# Mutating a minibinder against a Microthrixaceae protein

The target is an endonuclease/exonuclease/phosphatase domain-containing protein from Microthrixaceae.

Target sequence: MTQRGVFRVACWNIHHGAPGSTWFAKSESLIAGVAQLDADVVVLCEVDHRVWRSRFRNQTQMLAKRLGYHALFAPARRLTPGWYGNALLSRSLPRRTEVLALPARRGAENRSALLTAIPLGGRAVSVAGAHLQNAGRSGSGRIEAIAQLAVVTAAMAARPNPALITGDFNLTEEFVEPAFAGAGLTAVPTGPTYPYPNARRRIDWMGVRGLKVVSSEAVALYGSDHLAITADLMPAGRDGPQPEK

Starting binder sequence: MRTVTTPVESDEDDEVLPMTITAEIDDEKETVRLRITYDPESPLADLLRRRARNLSRLFRVKVVFNDDDD

Modelled complex:
């Protein structure tokens, strides 16, 4: 019996596990939300590592242990005590993991990307997870987010297909879609992702290279001020010609 | 104008090309120049150039490689 070839990737900015616009993490709601995604890989943004607002939990380790994942944490900002950053949960063991510090202006919140390779769908899949600069009310962070997206896509250019990049980009379609097209990435179709529960803006994205999108959606889950996104994917060359030119 | 450098590291595995990516951000013009420094003798160098050349088509982004003229 085989379901080989098709795998699920999810991305969720979890707001350190605090539901909606609240401040303190609710661990059981977060665990239930991540479990509900039922994904082979989950890229999480705004993950706390031993920070007081999440009761000094290592949220990455908690999710991995409770849900049976291998886990990676990419610190972005030191909060003293603790860190916050991005996490990647995977049913398969990730390999060749790097954490990239992304360019940001002085005084801006530090951002990072996590790059790795994961056995998925019978292939080694290059995966990047990133949380990009928030543009703010004035839009002054927009050029940082554009530069950060360009850095991550450039870093992924030397990595094998199949490949994907996902995360909270803090950029809307008029910036992300041309960037994806220029970088040879196909945008996974989803609806708006922010704010939960009645999203109006699409700022969480997934782009793929050498992968076919079987299905995708934005999912309203209790536990954050963002919706999650999910995609069922398969290697593009499994069922026919897949020229990578 | 701001310049930030992001190194990309790898093991000795041929599947990943080590490189340095420097972002030169011009806030007033809202433009970015990405300067990519890599080993042109790497077996992955041609792949990098082929995949990355189209990044210069990104809105307000230009990509230059270390073996391009300044």
């Amino acid at each position: 019996m085989t379901q080989r070839g098709v795998f699920r990737v999810a991305c969720w900015n979890i707001h350190h596990g605090a539901p909606g616009s609240t401040w303190f993490a609710k661990s059981e709601s977060l665990i239930a939300g991540v479990a509900q995604l039922d994904a082979d890989v989950v890229v999480l943004c705004e993950v706390d590592h031993r920070v007081w607002r999440s009761r000094f939990r290592n949220q990455t380790q908690m999710l991995a242990k409770r849900l049976g994942y291998h886990a990676l944490f990419a610190p972005a900002r030191r909060l003293t005590p603790g860190w916050y950053g991005n996490a990647l949960l995977s049913r398969s063991l990730p390999r060749r993991t790097e954490v990239l510090a992304l360019p940001a202006r002085r005084g801006a919140e530090n951002r990072s990307a996590l790059l790795t390779a994961i056995p998925l769908g019978g292939r080694a899949v290059s995966v990047a997870g990133a949380h990009l600069q928030n543009a703010g009310r004035s839009g002054s962070g927009r050029i940082e987010a554009i530069a950060q997206l360009a850095v991550v896509t450039a870093a992924m250019a030397a990595r094998p297909n199949p490949a994907l990049i996902t995360g909270d980009f803090n950029l809307t379609e008029e910036f992300v879609e041309p960037a994806f097209a220029g970088a040879g990435l196909t945008a996974v179709p989803t609806g708006p992702t922010y704010p939960y529960p009645n999203a109006r803006r699409r700022i969480d994205w997934m782009g793929v290279r050498g992968l076919k999108v079987v299905s995708s959606e934005a999912v309203a889950l209790y536990g954050s001020d963002h919706l999650a996104i999910t995609a069922d994917l398969m290697p593009a060359g499994r069922d026919g010609p897949q020229p990578e030119k | 104008m701001r310049t930030v450098t992001t190194p990309v590291e790898s093991d000795e595995d041929d599947e990943v090309l080590p490189m340095t990516i420097t972002a030169e951000i011009d806030d007033e013009k809202e433009t970015v120049r990405l300067r990519i420094t890599y080993d042109p003798e790497s077996p992955l160098a041609d792949l990098l150039r082929r995949r990355a050349r189209n990044l210069s088509r990104l809105f307000r982004v230009k990509v230059v490689f270390n073996d391009d003229d300044d």

Nothing here comes from a binding experiment: every structure and every effect is a prediction.

## V8E+L58V

The V8E+L58V mutant is expected to be a weaker binder than the starting design, which remains the running best. The binder's Val8 rests against target Leu100 and Ala155, whereas glutamate finds no steady partner, perhaps because a charge suits this nonpolar patch poorly. Nearby, binder Thr6 loses its hydrogen bond to the backbone of target Ala101. At binder position 58, valine keeps target Ala179 but trades Ala150 for Pro178. Either mutation could be responsible.

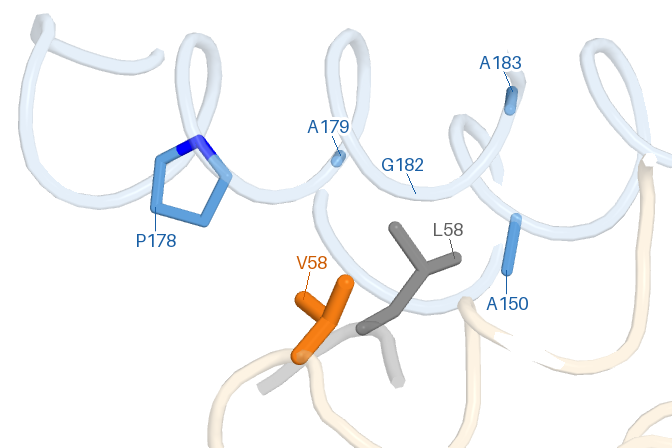
L58V near target Ala150, Pro178 and Ala179, with the old side chain in gray, the new one in orange and target residues in blue. In every panel, a dashed line is a polar contact in that particular model; some don't hold up in repeat predictions, and the text doesn't count them.

## R51W+L55M

R51W+L55M is predicted to impair binding severely and is dropped. In the running best, the binder's helix uses Arg51 to hydrogen-bond to the target backbone at Ala157 and Arg159, and Leu55 to cover target Thr153, Ala154 and Ala183. The mutant cannot be placed reliably on the target. Tryptophan lacks arginine's array of hydrogen-bond donors, a plausible cause, although methionine may contribute.

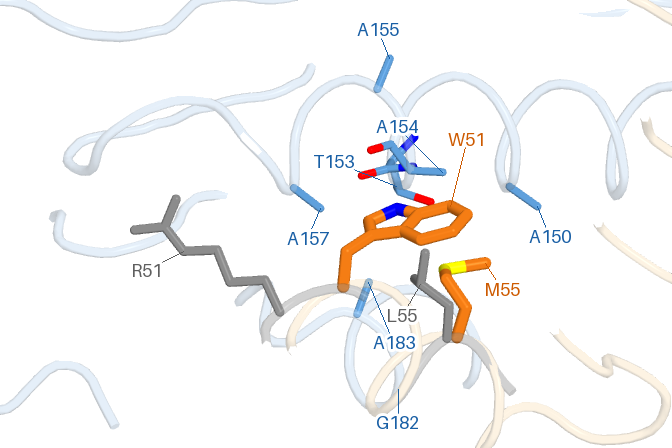
R51W+L55M laid onto the earlier pose, beside target Thr153, Ala154, Ala157 and Ala183.

## D13N+L58E

D13N+L58E is computed to be strongly unfavorable, leaving no trustworthy bound structure. Asparagine removes the charge that binder Asp13 uses in a salt bridge with target Arg96. Glutamate adds one where binder Leu58 meets target Ala150 and Ala179. Both changes could be costly, and neither is kept.

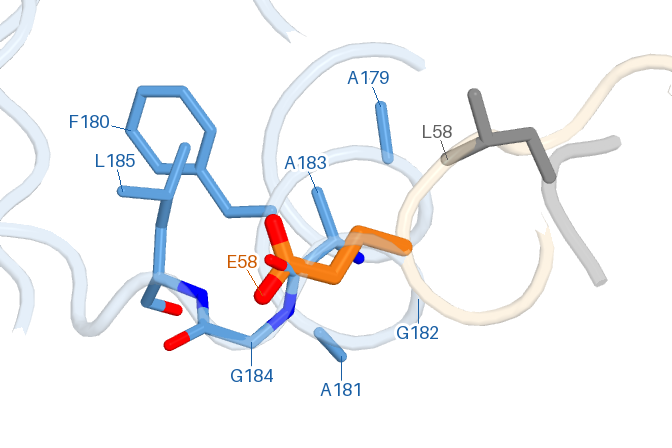
L58E laid onto the earlier pose, near target Ala179, Gly182 and Ala183.

## P7R+E9K

With P7R+E9K, the modelled interface improves, and this mutant becomes the running best. The contacts do not explain why. Binder residue 7 only grazes target Leu100 before and after, and binder residue 9 keeps its backbone hydrogen bond to target Glu98. Replacing a negative charge with a positive one near that glutamate might help, but no new salt bridge appears.

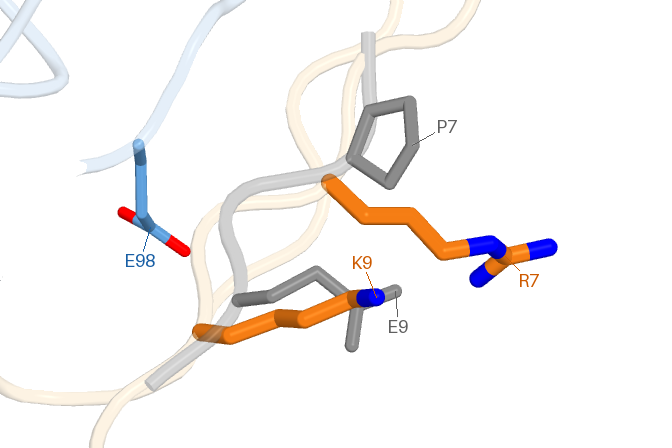
P7R+E9K beside target Glu98.

## A23F+F59M

A23F+F59M is predicted to diminish binding sharply, so the running best stands. Ala23, on the binder's second strand, sits against target Pro103, while binder Phe59 touches target Ile146, Ala150, Phe175 and Ala179. The mutant has no dependable binding geometry. A ring may not fit where alanine does, or the loss of the ring at position 59 may matter; this pair cannot separate the two.

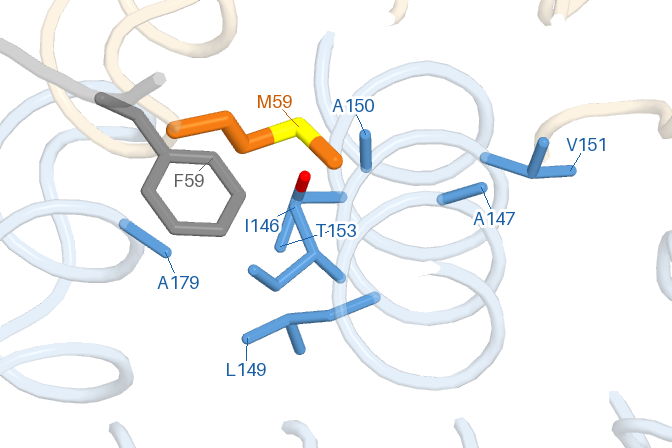
F59M laid onto the earlier pose, near target Ile146, Ala150 and Ala179.

## L48F

L48F is predicted to boost binding and is carried forward alongside P7R+E9K. Leu48, in the binder's helix, contacts target Ala157, and phenylalanine reaches both Ala157 and Ala158. Binder Leu17 also gains a backbone-to-backbone hydrogen bond with target Ala158. Neighboring alanines offer a shallow nonpolar surface, which a broad ring probably covers better than leucine does.

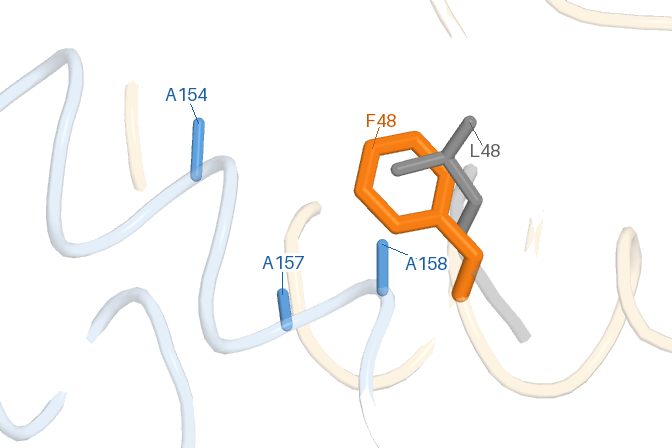
L48F with target Ala154, Ala157 and Ala158.

## N54L+L55S

The modelled interface deteriorates markedly with N54L+L55S, and the pair is discarded. Binder Leu55 lies against target Ala154 and Gly182 in the running best, but serine makes no lasting contact, and the binder shifts. Leucine at binder position 54 merely brushes target Gly182, as asparagine does. The likely problem is that nonpolar bulk leaves a well-engaged position and reappears where it meets little of the target.

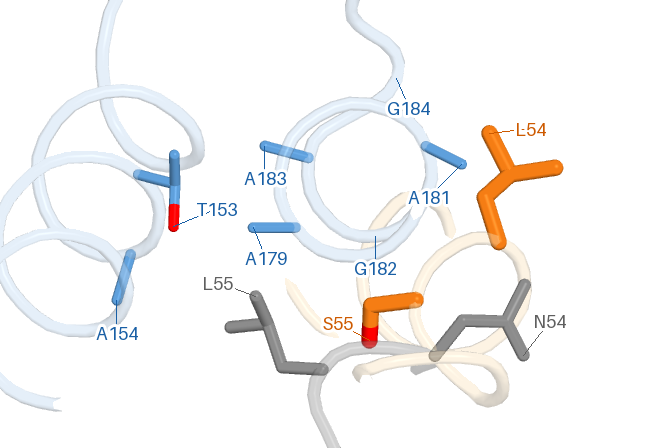
N54L+L55S near target Thr153, Ala154, Gly182 and Ala183.

## R51Q

The R51Q mutant is expected to be a much weaker binder and is set aside. In the running best, binder Arg51 hydrogen-bonds to target Asn161 and the backbone of Ala157 and Arg159, and forms a salt bridge with target Glu244. With glutamine, no convincing complex emerges. Glutamine can donate hydrogen bonds but is shorter and neutral, so arginine's reach or charge seems to matter, even with the target's positive Arg209 close by.

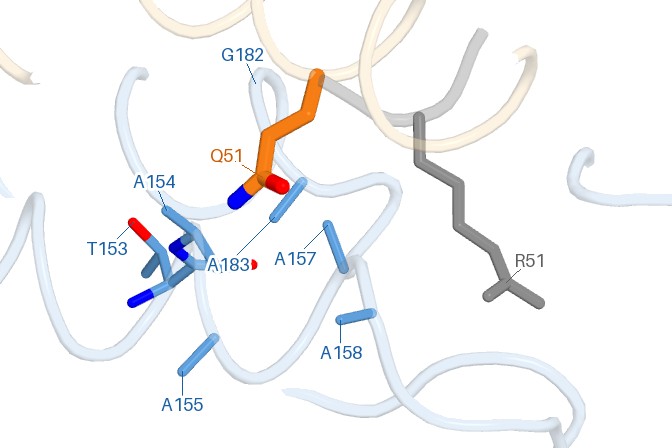
R51Q laid onto the earlier pose, near target Ala154, Ala157 and Ala158.

## L34S

L34S is computed to be highly unfavorable and is not kept. Leu34 extends from the binder's third strand onto Ala150 in a target helix, and with serine the binder's placement becomes uncertain. The small polar side chain probably leaves a gap in the hydrophobic interface, and it may also unsettle the binder's own fold.

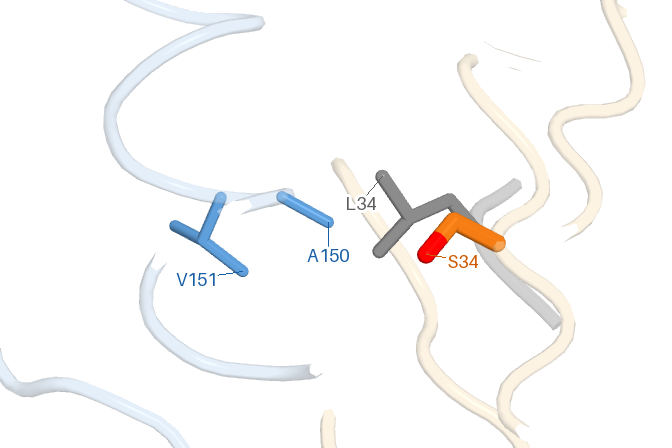
L34S opposite target Ala150 and Val151.

## V61W

V61W is predicted to impair binding, so valine stays. Val61, on the binder's fourth strand, only skims target Ile146 and Ala150. Tryptophan presses against both and reaches target Leu149 and Ala179. Elsewhere, however, binder Arg2 loses its hydrogen bond to target Ala104, and binder Ile25 leaves target Pro103. The large ring may gain local contact at the expense of the overall fit.

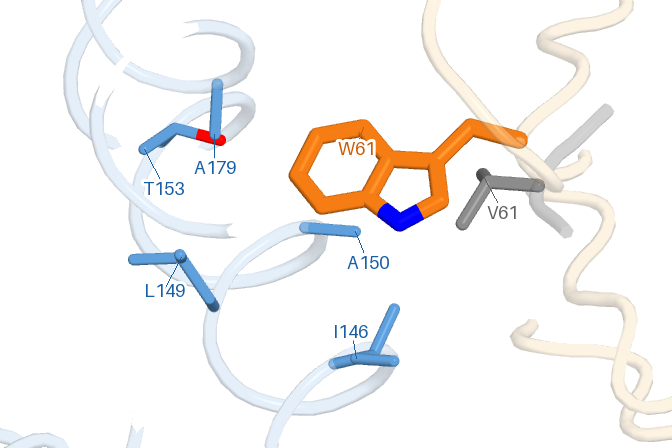
V61W among target Ile146, Leu149, Ala150 and Ala179.

## R2Q+L17M

R2Q+L17M leaves predicted binding about the same, and the running best is unchanged. Binder Arg2 has a salt bridge to target Glu144 and a hydrogen bond to the Ala104 backbone; glutamine instead leans on target Pro103. Methionine gives up binder Leu17's hold on target Ala158. The binder shifts, and new contacts, including its Val4 against target Leu100 and Val151, may offset the losses.

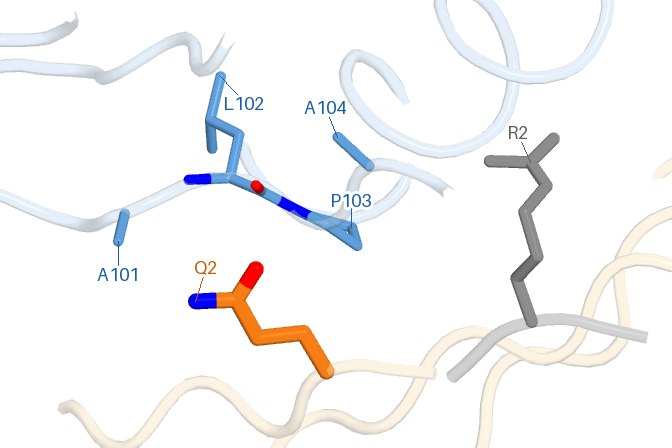
R2Q near target Pro103 and Ala104, with the old binder laid onto the new pose.

## V32F

V32F is computed to be roughly neutral and is not adopted. Binder Val32 touches target Ile143 and Ala147. Phenylalanine keeps both and extends to target Pro103, Ala104, Arg105 and Glu144, while binder Arg2 loses its salt bridge to that glutamate. The ring appears to exchange one set of interactions for another with little net benefit.

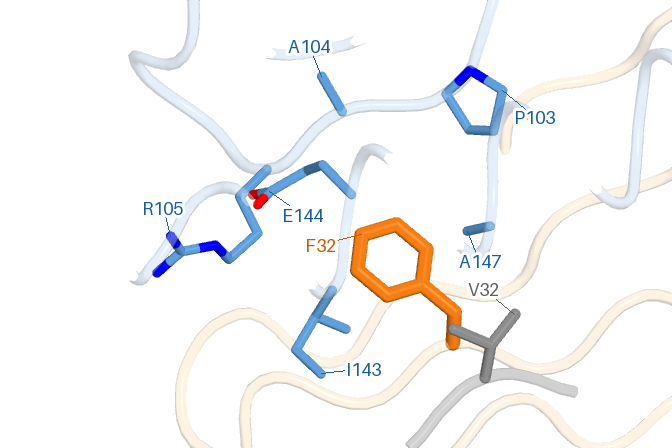
V32F with target Pro103, Arg105, Ile143, Glu144 and Ala147.

## R51Y+A52Q

R51Y+A52Q is predicted to diminish binding greatly and is dropped. Tyrosine replaces the binder arginine that bonds to target Ala157, Arg159 and Asn161. Glutamine enlarges binder Ala52, which only lightly touches target Ala157 and Gly182. With no reliable model of the mutant complex, lost hydrogen bonds and crowding are both possible explanations.

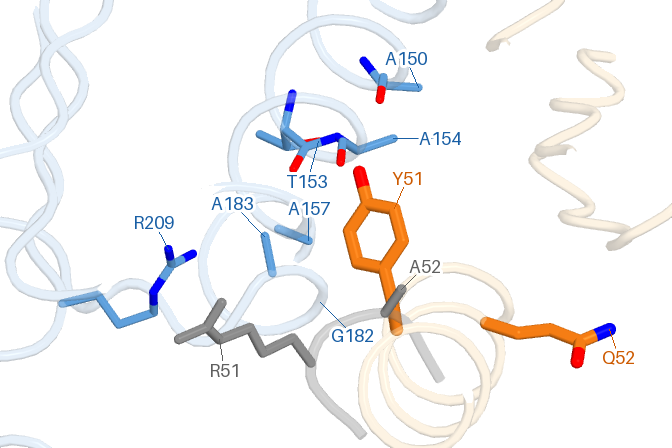
R51Y+A52Q laid onto the earlier pose, near target Ala157, Gly182 and Arg209.

## R51Y

On its own, R51Y is computed to be strongly unfavorable, so the loss does not require A52Q. Again no credible bound arrangement is found, and binder Arg51 stays. Tryptophan, glutamine and tyrosine have all accompanied large predicted losses here, suggesting that neither bulk nor polarity replaces arginine's bonds to the target backbone.

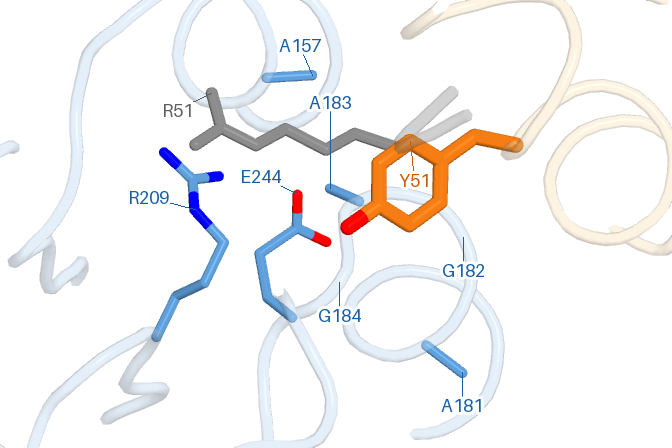
R51Y laid onto the earlier pose, with target Ala157, Arg209 and Glu244.

## R2W

The R2W mutant is expected to bind about as well as the running best, which is retained. Tryptophan gives up binder Arg2's salt bridge and hydrogen bond and instead lies across target Pro103, Ala104, Arg105 and Glu144. Binder Asp27 gains a salt bridge to target Arg105, which may help compensate. Unlike binder Arg51, this arginine looks replaceable.

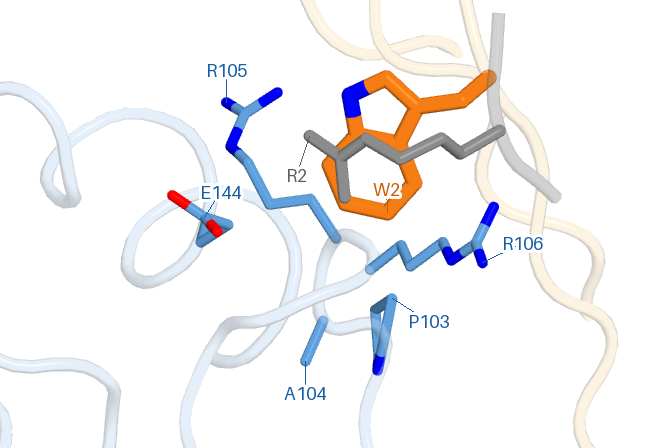
R2W beside target Pro103, Ala104, Arg105 and Glu144.

## F59M

F59M alone is predicted to improve binding and joins the running best. At this stage, binder Phe59 rests on target Phe175, whereas methionine settles against target Ala150 and Ala179. A flexible nonpolar chain may fit more easily between these helical residues. The result also points to A23F as the likely problem in A23F+F59M, although that mutant lacks L48F.

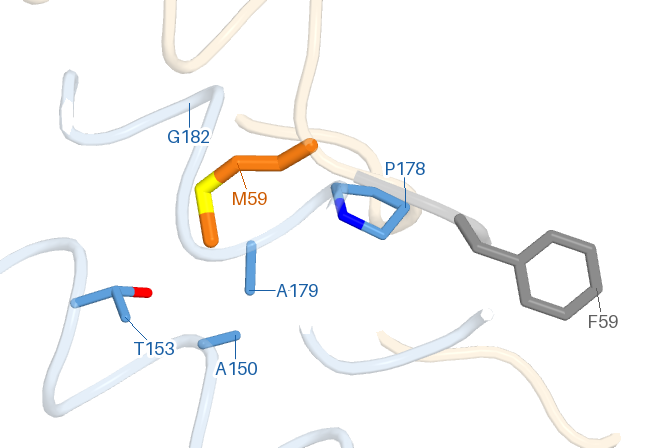
F59M near target Ala150, Thr153 and Ala179, with the old binder laid onto the new pose.

## V4F+L58N

The V4F+L58N mutant is expected to be a stronger binder, and both mutations are kept. Val4, on the binder's first strand, touches target Pro103, while phenylalanine spreads along Ala101, Leu102 and Pro103. At binder position 58, leucine's contacts with target Ala181 and Gly182 give way to asparagine against Pro178. Binder Glu30 also gains a salt bridge with target Arg142. Better coverage of the target loop is a plausible reason, but neither mutation is tested alone.

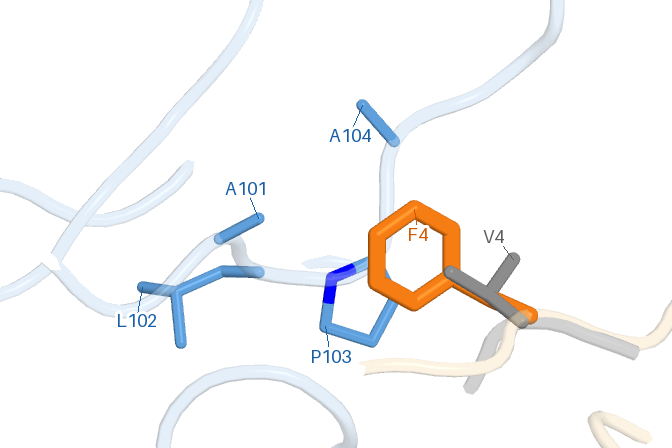
V4F along target Ala101, Leu102, Pro103 and Ala104.

## V4F+P7R+E9K+L48F+L58N+F59M

The overall best design carries V4F+P7R+E9K+L48F+L58N+F59M. It is expected to be a much stronger binder than the start, and its interface is modelled with confidence.

Final binder sequence: MRTFTTRVKSDEDDEVLPMTITAEIDDEKETVRLRITYDPESPLADLFRRRARNLSRNMRVKVVFNDDDD

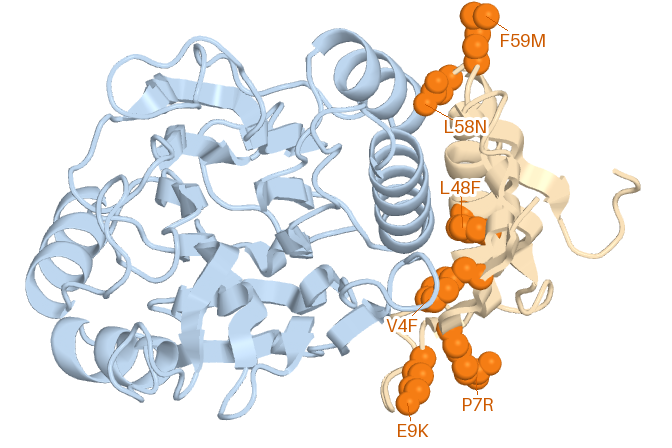
The whole final complex, with the target in pale blue, the binder in pale orange and side chains that differ from the start as orange spheres.

## What this target wants from a binder

The predictions favor nonpolar cover for the target's alanine-rich helix, from Ile143 to Ala158. The binder supplies it with Ile21, Ile25, Val32 and Leu34 from its strands, and Phe48 and Leu55 from its helix. Phenylalanine at binder position 48 and methionine at 59 each improve predicted binding on their own, although Met59 has no steady target contact in the final model. The clearest polar preference is for binder Arg51, which bonds to target Asn161 and the backbone at Ala157 and Arg159.

Along target Glu98 to Pro103, the favored design has hydrogen bonds from binder Thr6 and the backbone of Lys9. An aromatic ring at binder position 4, positive charges at 7 and 9, and asparagine at 58 are supported only as parts of pairs. Acidic binder residues meet target Arg96, Arg105 and Arg142, while binder position 2 tolerates quite different side chains.

The predictions argue against replacing binder Arg51, putting serine at 34 or putting tryptophan at 61. Paired mutations cast more tentative doubt on serine at 55, glutamate at 8 or 58, and phenylalanine at 23. Extra bulk is favored only in particular places, since a larger side chain can touch more of this target without improving predicted binding.